Interviewer: The target is a YlxP-like protein from Clostridiaceae, with this sequence: MIHEGVAVLTFRVAYVHSLKEKRSIVSSMKSKVRSKYNVSVIEADHQDVHQSIVLALSVISTSKDMVESTLQNITEFLLQQFDVELMGEEYYRENY

The starting design is a 64-residue minibinder: MEEITEADWEEALALFEAIRSRNGASSEEIIRAVENISPATLQALNLFFLLHFIATREERRARS

Co-folded model of the target and the binder:
């Protein structure tokens, strides 16, 4: 059985005052996640909102526990590495 | 890790379609393929599933 996990995470960055500055933070978040975890990550919404970042992440594995732990670890990793506030988190699962 | 080649994209797309065509019941051959693909191909595969999720989510929102 193949497990898919998706996380949709919403962050606030109150100190950001331009889309250029936001894009730099988003690029760094995506890069650090990709370098540490074998996942895909995109900016899923709020592309025009400089103080809000919405990331969507996807993990595919034959291990259900690996999918679950990876998504939780990424959320905690991002909060540890970046000066951001978690405003929302949504988790989705599918089996194939 | 950082470079997804055209071959990686092609391999990932084929696997994505095979997984979805099984109607939620992947064969042992498909499962073994997922376990043995390269990190670059897996990253491409994850992206196909992510984009599919987003497209499906938007369709669901559009119906409400």
């Amino acid at each position: 059985m193949i497990h898919e996990g998706v996380a949709v995470l919403t962050f606030r960055v109150a100190y950001v005052h331009s889309l250029k500055e936001k894009r730099s933070i988003v690029s760094s978040m995506k890069s650090k996640v990709r370098s540490k975890y074998n996942v895909s990550v995109i900016e899923a919404d709020h592309q025009d909102v400089h103080q809000s970042i919405v990331l969507a992440l996807s993990v595919i594995s034959t291990s259900k526990d690996m999918v679950e732990s990876t998504l939780q670890n990424i959320t905690e990793f991002l909060l540890q590495q970046f000066d951001v506030e978690l405003m929302g988190e949504e988790y989705y699962r599918e089996n194939y | 890790m950082e470079e997804i080649t055209e071959a990686d994209w092609e391999e990932a797309l084929a696997l994505f379609e095979a997984i979805r065509s099984r109607n939620g019941a992947s064969s042992e051959e498909i499962i073994r393929a997922v376990e043995n693909i390269s990190p670059a191909t897996l990253q491409a595969l994850n992206l196909f599933f992510l984009l599919h999720f987003i497209a499906t989510r938007e369709e669901r929102r559009a119906r409400s």

Where does it sit?

Designer: Its third helix lies across the target's beta strands, around target Ser40, Ile42, Ser58 and Ile60, while its first two helices meet target Ile2. All structures and binding effects here are computed, with none measured at the bench.

Interviewer: We take that design as the parent, replacing it only when a mutant does better. Does p.Ala25Gly + p.Glu35Tyr + p.Phe49Leu leave binding intact?

Designer: No, it impairs predicted binding. In the parent, Ala25 grazes target Tyr96, Glu35 hydrogen-bonds to target Thr62, and Phe49 rests against target Glu4, Ile60 and Tyr96. Leucine may cover that patch less well, but the mutant cannot be placed reliably.

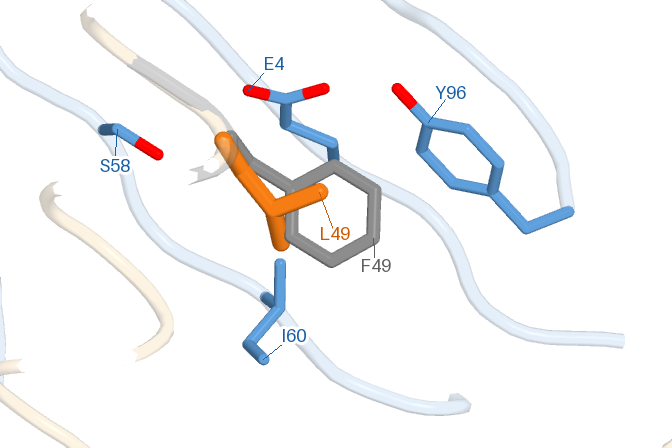
Binder p.Phe49Leu near target Glu4, Ile60 and Tyr96, with the old side chain gray, the new orange and target residues blue. Dashes in these pictures mark polar contacts in a single prediction; some don't hold up in repeat predictions, and the text doesn't count them.

Interviewer: Predict the consequence of p.Glu59Gly for target engagement.

Designer: Probably no change. Neither residue makes lasting target contact from this fourth-helix position.

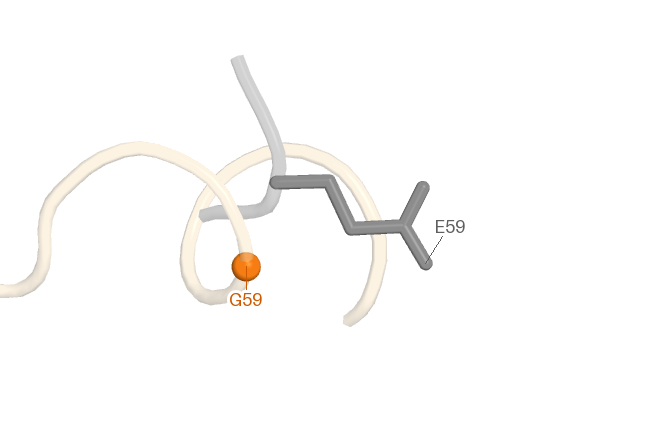
Binder p.Glu59Gly, with no target residue close enough to draw.

Interviewer: Tighter or looser after p.Ile30Met + p.Leu50Tyr + p.Ile54Met?

Designer: Looser, by prediction, with no dependable placement. Binder Leu50 nestles among target residues 40–42 and 56–58, where tyrosine may be too bulky. The methionines could also matter, since binder Ile54 leans on target Ile42 and binder Ile30 brushes target Ile2.

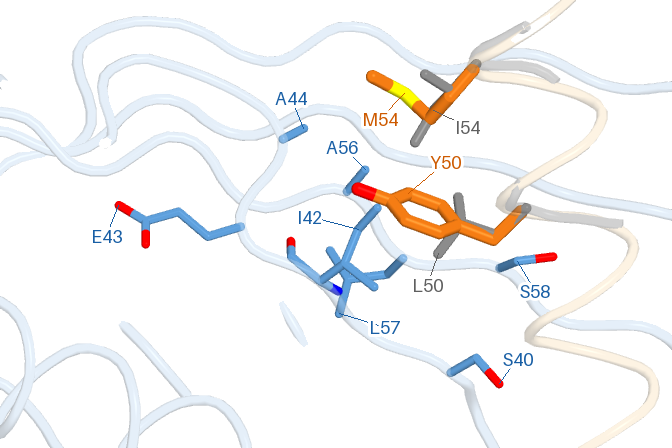
Binder p.Leu50Tyr + p.Ile54Met, overlaid on the parent's pose, near target Ser40, Ile42 and Ala56.

Interviewer: Does binding survive p.Pro39Asn + p.Leu42His + p.Leu50Phe unharmed?

Designer: No, it is predicted to suffer, and the arrangement becomes uncertain. In the parent's third helix, Leu42 lies against target Asn38, which binder Pro39 only skims. A rigid ring may fit poorly in place of binder Leu50, though that effect is not isolated.

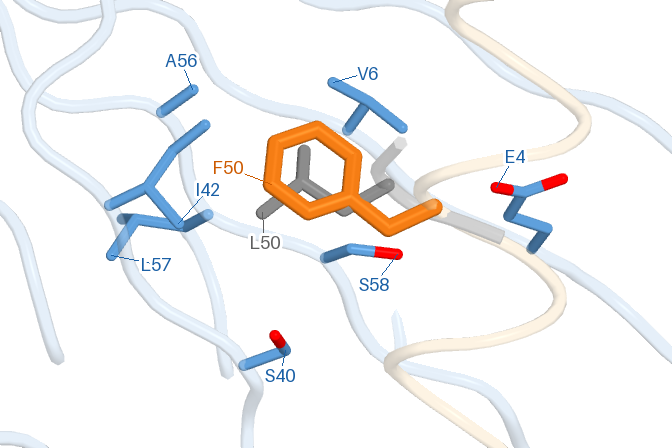
Binder p.Leu50Phe near target Ser40, Ile42 and Ser58.

Interviewer: What should p.Ile31Met + p.Leu42Asn + p.Phe49Leu do to engagement?

Designer: Probably weaken it. Binder Ile31, Leu42 and Phe49 cover target Ile2, Asn38 and Ile60, respectively. Poorer nonpolar packing is plausible, but there is no trustworthy mutant complex to confirm it.

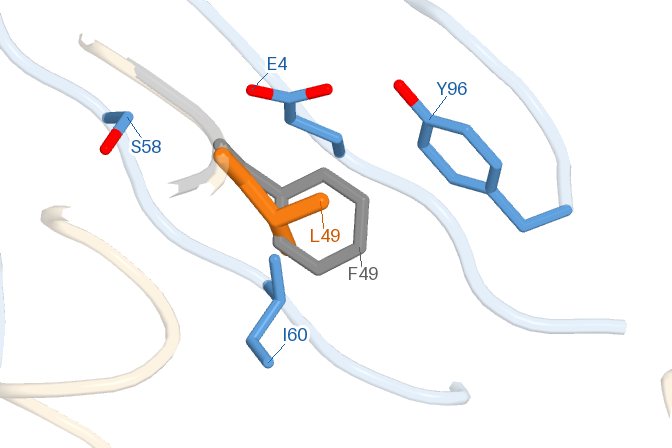
Binder p.Phe49Leu near target Glu4, Ile60 and Tyr96.

Interviewer: Is binding tighter or looser with p.Ile31Phe + p.Asn46Phe + p.Leu50Glu?

Designer: Far looser in the prediction, which leaves the docking unresolved. Binder Asn46 hydrogen-bonds to the backbone of target Asn38 and Ile60, as a phenylalanine side chain cannot. Binder Glu50 would probably bury a charge, and Phe31 might crowd target Ile2.

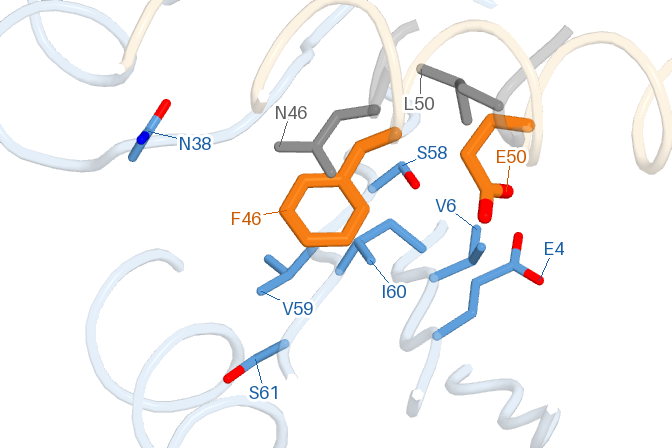
Binder p.Asn46Phe + p.Leu50Glu, overlaid on the parent's pose, near target Asn38, Ser58 and Ile60.

Interviewer: Does p.Glu35Gln + p.Phe49Tyr preserve binding?

Designer: No, computed binding weakens, and the new contacts are uncertain. Glutamine may alter the hydrogen bond to target Thr62, or tyrosine's hydroxyl may sit badly near target Ile60. Even conservative substitutions can be costly.

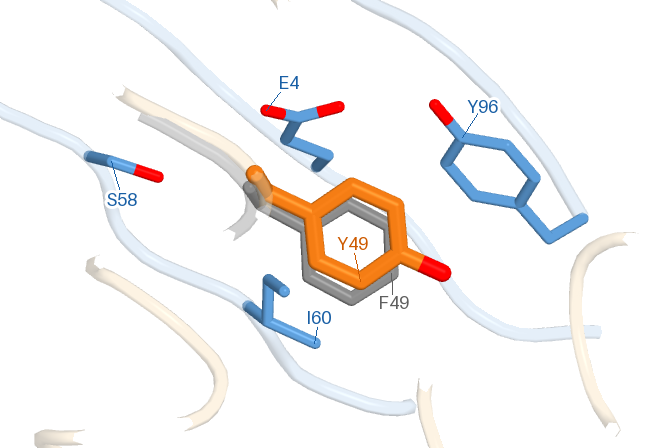
Binder p.Phe49Tyr near target Glu4, Ile60 and Tyr96.

Interviewer: What do you expect from p.Ile19Tyr + p.Leu50Met + p.Phe53Leu?

Designer: Much weaker predicted engagement, without a credible bound structure. Besides replacing binder Leu50, this removes binder Ile19 from target Ile2 and Tyr96, and binder Phe53 from target Val6 and Tyr92. The replacements remain largely hydrophobic, suggesting that shape matters too.

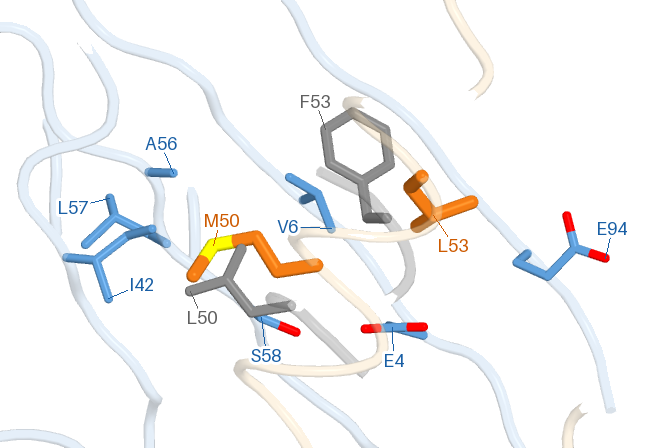
Binder p.Leu50Met + p.Phe53Leu near target Val6, Ile42 and Ala56.

Interviewer: Tighter or looser after p.Asn46Thr + p.Ile54Tyr + p.Arg57His?

Designer: Neither, really, as modelled, so the parent stays. Threonine trades asparagine's hydrogen bonds to target Asn38 and Ile60 for bonds to target Ser40. Tyrosine shifts packing from target Ile42 to Ala44 and Ala56. Histidine gives up the salt bridge with target Glu90 but meets target Tyr92. Gains may offset losses.

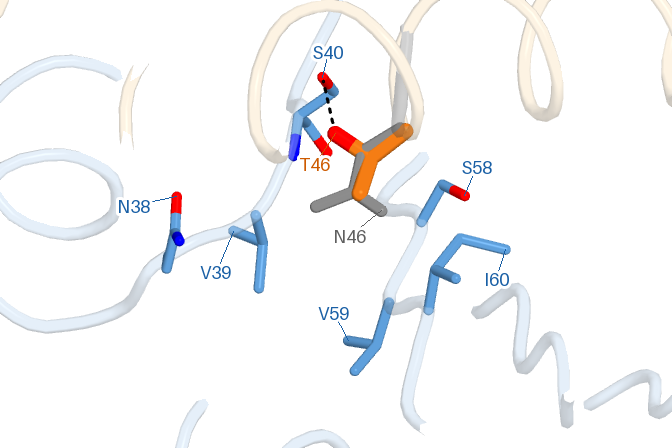
Binder p.Asn46Thr near target Asn38, Ser40 and Ile60.

Interviewer: Does p.Met1Gln + p.Ile30Leu leave binding intact?

Designer: Yes, and predicted binding improves, making this the parent. Binder Met1 has no stable partner, whereas glutamine hydrogen-bonds to the backbone of target Arg34. Binder residue 30 still only brushes target Ile2, and binder Val34 gains contact with target Thr62. Either substitution could be responsible.

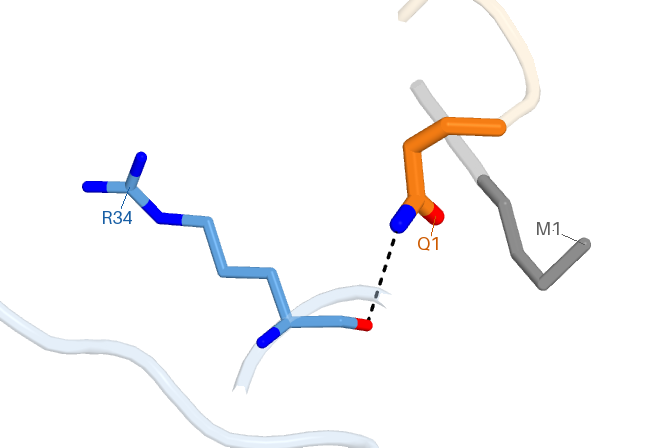
Binder p.Met1Gln near target Arg34.

Interviewer: Predict engagement after p.Arg20Trp + p.Phe53Lys + p.Arg57Tyr.

Designer: Probably weaker. In this parent, Phe53 covers target Val6, Val8 and Tyr92. Lysine retains only the first, adding a salt bridge to target Glu4. Binder Tyr57 replaces the salt bridge to target Glu90 with a hydrogen bond and meets target Tyr92, while binder Trp20 makes fuller contact with target Tyr96. The losses apparently outweigh these additions.

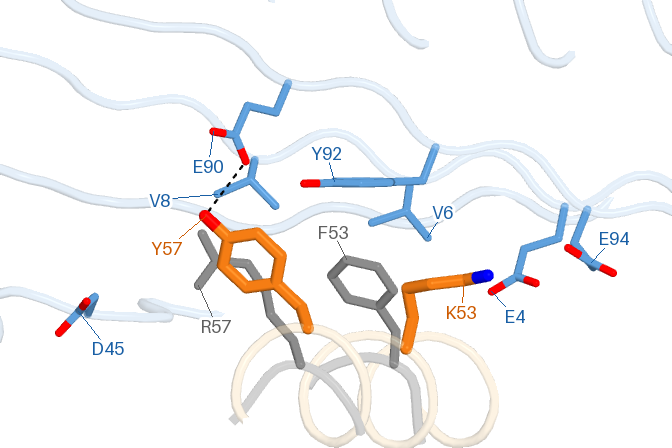
Binder p.Phe53Lys + p.Arg57Tyr near target Glu4, Val6, Glu90 and Tyr92.

Interviewer: Does p.Leu30Tyr + p.Phe53Arg + p.Glu58Ser tighten or loosen binding?

Designer: Neither, by prediction, and it is not kept. Binder Arg53 loses target Val8 but holds target Val6 and Tyr92 and pairs with target Glu4. Its flat charged group may partly stand in for a ring. Binder Tyr30 still just grazes target Ile2, and binder Ser58 drops a marginal contact with target Ala44.

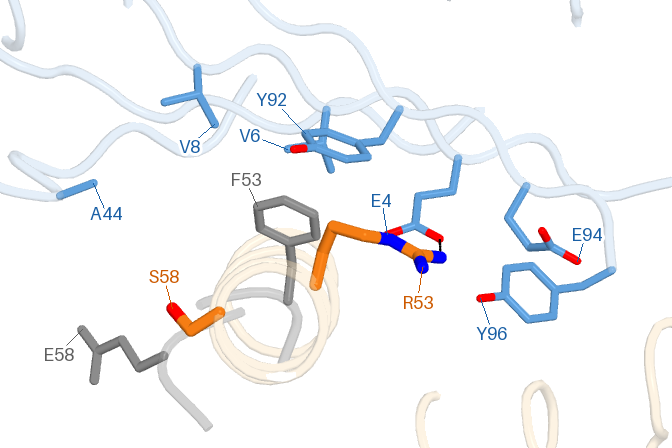
Binder p.Phe53Arg + p.Glu58Ser near target Glu4, Val6, Ala44 and Tyr92.

Interviewer: Does binding hold up with p.Ile31Val + p.Leu47Thr + p.Arg60Phe?

Designer: Yes, it is predicted to improve, and all three carry forward. Binder Phe60 settles against target Ala44 and Asp45, where arginine makes no lasting contact, possibly extending the interface usefully. Binder Thr47 hydrogen-bonds to target Ser40 through its side chain, where leucine uses its backbone. Binder Val31 keeps the parent's contacts with target Met1 and Thr62. Elsewhere, binder Gln43 and Arg57 gain hydrogen bonds to target Val39 and Tyr92, respectively.

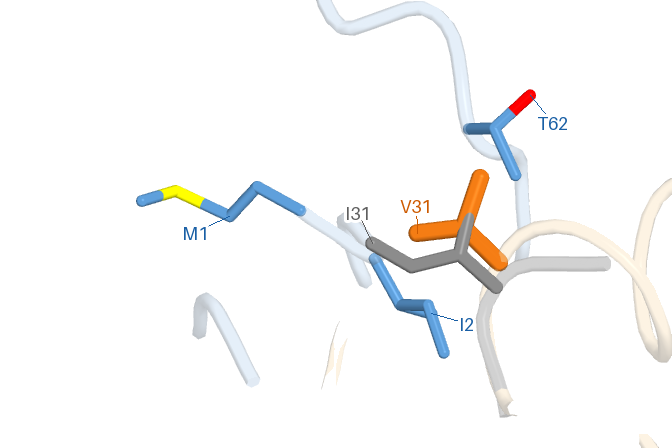
Binder p.Ile31Val near target Met1, Ile2 and Thr62.

Interviewer: What is the likely consequence of p.Leu42Glu + p.Leu50Ser?

Designer: Far weaker computed engagement. Both leucines trade packing for hydrogen bonds, glutamate to target Asn38 and serine to target Ser40, while binder Gln43, Thr47 and Arg57 lose theirs. Serine is probably too small and polar to fill the central patch.

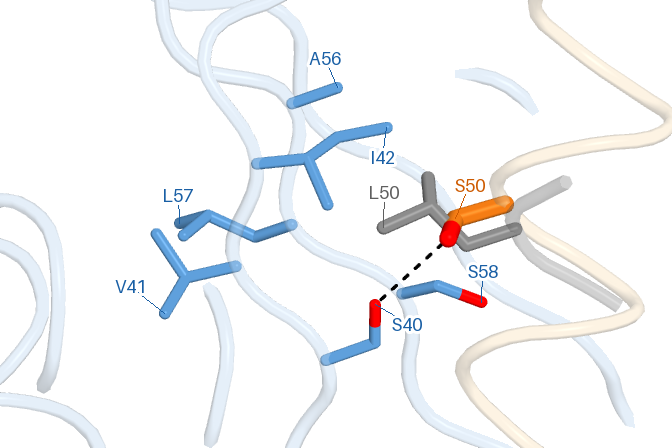
Binder p.Leu50Ser near target Ser40, Ile42 and Ala56.

Interviewer: Tighter or looser after p.Ala55Glu?

Designer: Neither, really, in the model, so alanine stays. Neither residue engages the target steadily. Binder Arg63 gains contact with target Asp45, and binder Glu59 no longer sits near the like-charged target Glu90, without evident benefit.

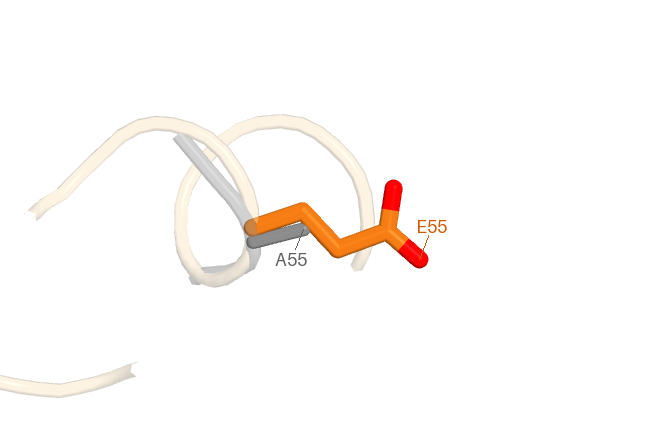
Binder p.Ala55Glu, with no target residue close enough to draw.

Interviewer: Does p.Ile19Phe + p.Asn46Asp + p.Phe53Leu leave binding intact?

Designer: No, predicted binding is severely impaired, with no reliable complex. Aspartate lacks the amide with which binder Asn46 can donate hydrogen bonds to the target backbone. The other substitutions may also disturb packing around target Ile2 and Val6.

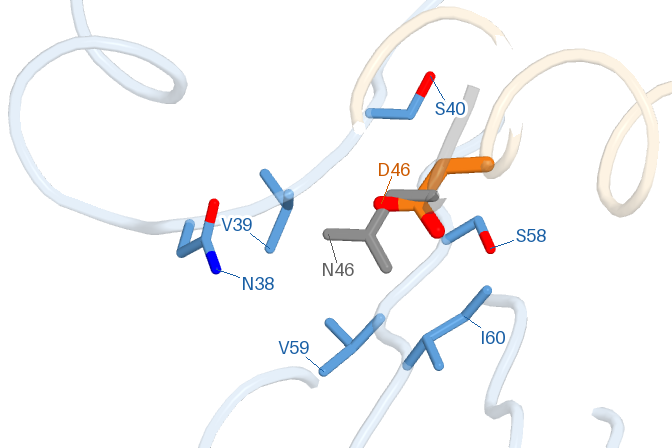
Binder p.Asn46Asp near target Asn38, Val39 and Ile60.

Interviewer: How should engagement respond to p.Glu3Pro + p.Gly24Pro + p.Leu42Ser?

Designer: It is expected to strengthen, and this becomes the parent. Binder Ser42 hydrogen-bonds to target Asn38 instead of merely lying against it. Binder Arg22 gains contacts with target Asn95 and Tyr96, and binder Val31 with target Ile2. The prolines, like the residues they replace, have no steady target partner, but might stiffen the binder.

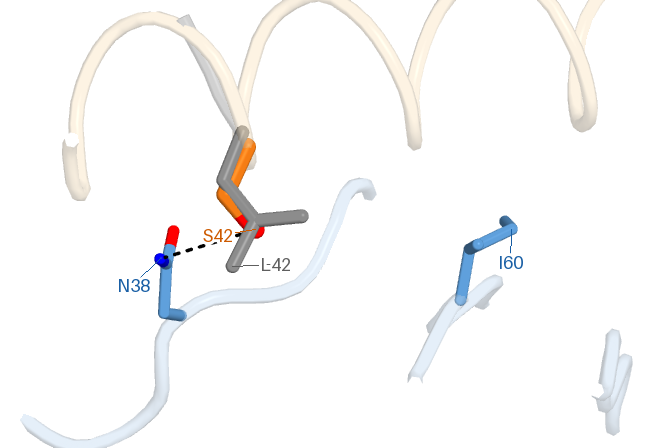
Binder p.Leu42Ser near target Asn38 and Ile60.

Interviewer: Tighter or looser with p.Val31Ala + p.Leu50Phe + p.Phe60Asn?

Designer: Much looser, as computed, and the binding geometry is unclear. Alanine offers less surface to target Met1, Ile2 and Thr62, and asparagine removes the ring lying on target Val8, Ala44 and Asp45. Phenylalanine may again overfill the space that binder Leu50 occupies.

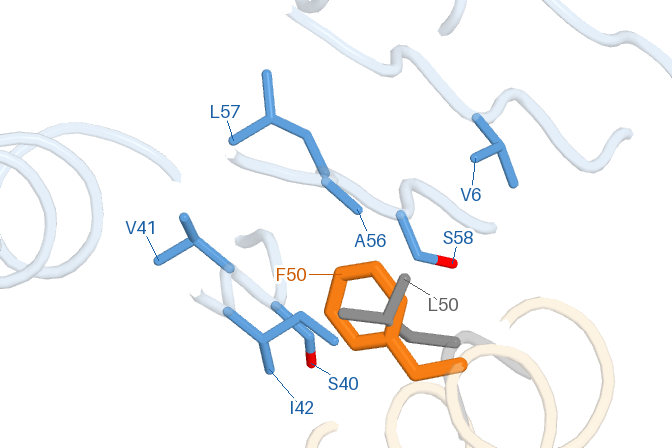
Binder p.Leu50Phe near target Ser40, Ile42 and Ser58.

Interviewer: Is binding preserved by p.Ser27Ile?

Designer: Yes, and the prediction improves, so it is kept. Serine has no regular partner from this second-helix position, whereas isoleucine meets target Ile2, a likely hydrophobic gain. Binder Val34 also reaches target Ser61, although binder Ser26 loses target Ile2 and Tyr96. Here a single substitution earns the credit.

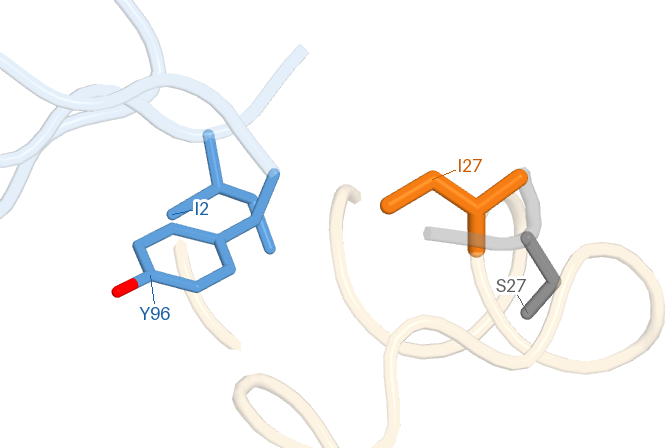
Binder p.Ser27Ile near target Ile2 and Tyr96.

Interviewer: Which design is best overall?

Designer: That last mutant, predicted to bind far better than the start. It carries p.Met1Gln + p.Glu3Pro + p.Gly24Pro + p.Ser27Ile + p.Ile30Leu + p.Ile31Val + p.Leu42Ser + p.Leu47Thr + p.Arg60Phe.

Its sequence is: QEPITEADWEEALALFEAIRSRNPASIEELVRAVENISPATSQALNTFFLLHFIATREEFRARS

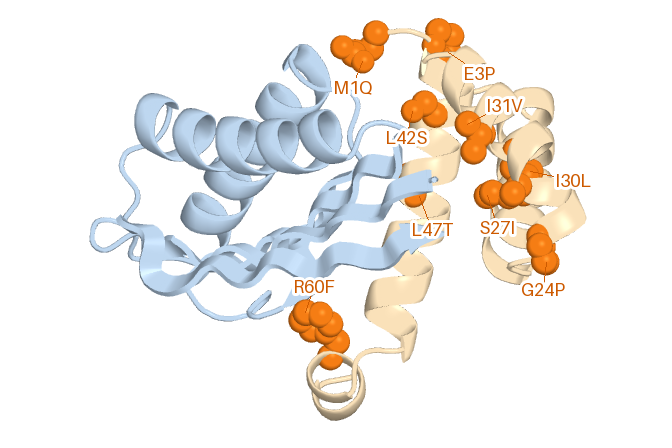
The final complex, with the target pale blue, the binder pale orange and side chains that differ from the start as orange spheres.

Interviewer: What does this target want from a binder?

Designer: The predictions favor a closely fitted hydrophobic center of binder Phe49, Leu50 and Phe53, with aliphatic binder residues at 19, 27, 31 and 34 around target Ile2. Alongside, they favor neutral hydrogen-bonding side chains at binder 42, 43, 46 and 47. Binder Gln1 and Phe60 extend the interface, though each arrives with other substitutions. Binder Thr46 and Arg53 are tolerated in the combinations seen.

Every mutant replacing binder Leu50 or Phe49 fares worse, as do those with aspartate or phenylalanine at 46, or leucine or lysine at 53. None of these is tested alone, but the predictions favor preserving that center, avoiding extra bulk or charge at 46 and 50, and adding contacts around its edges.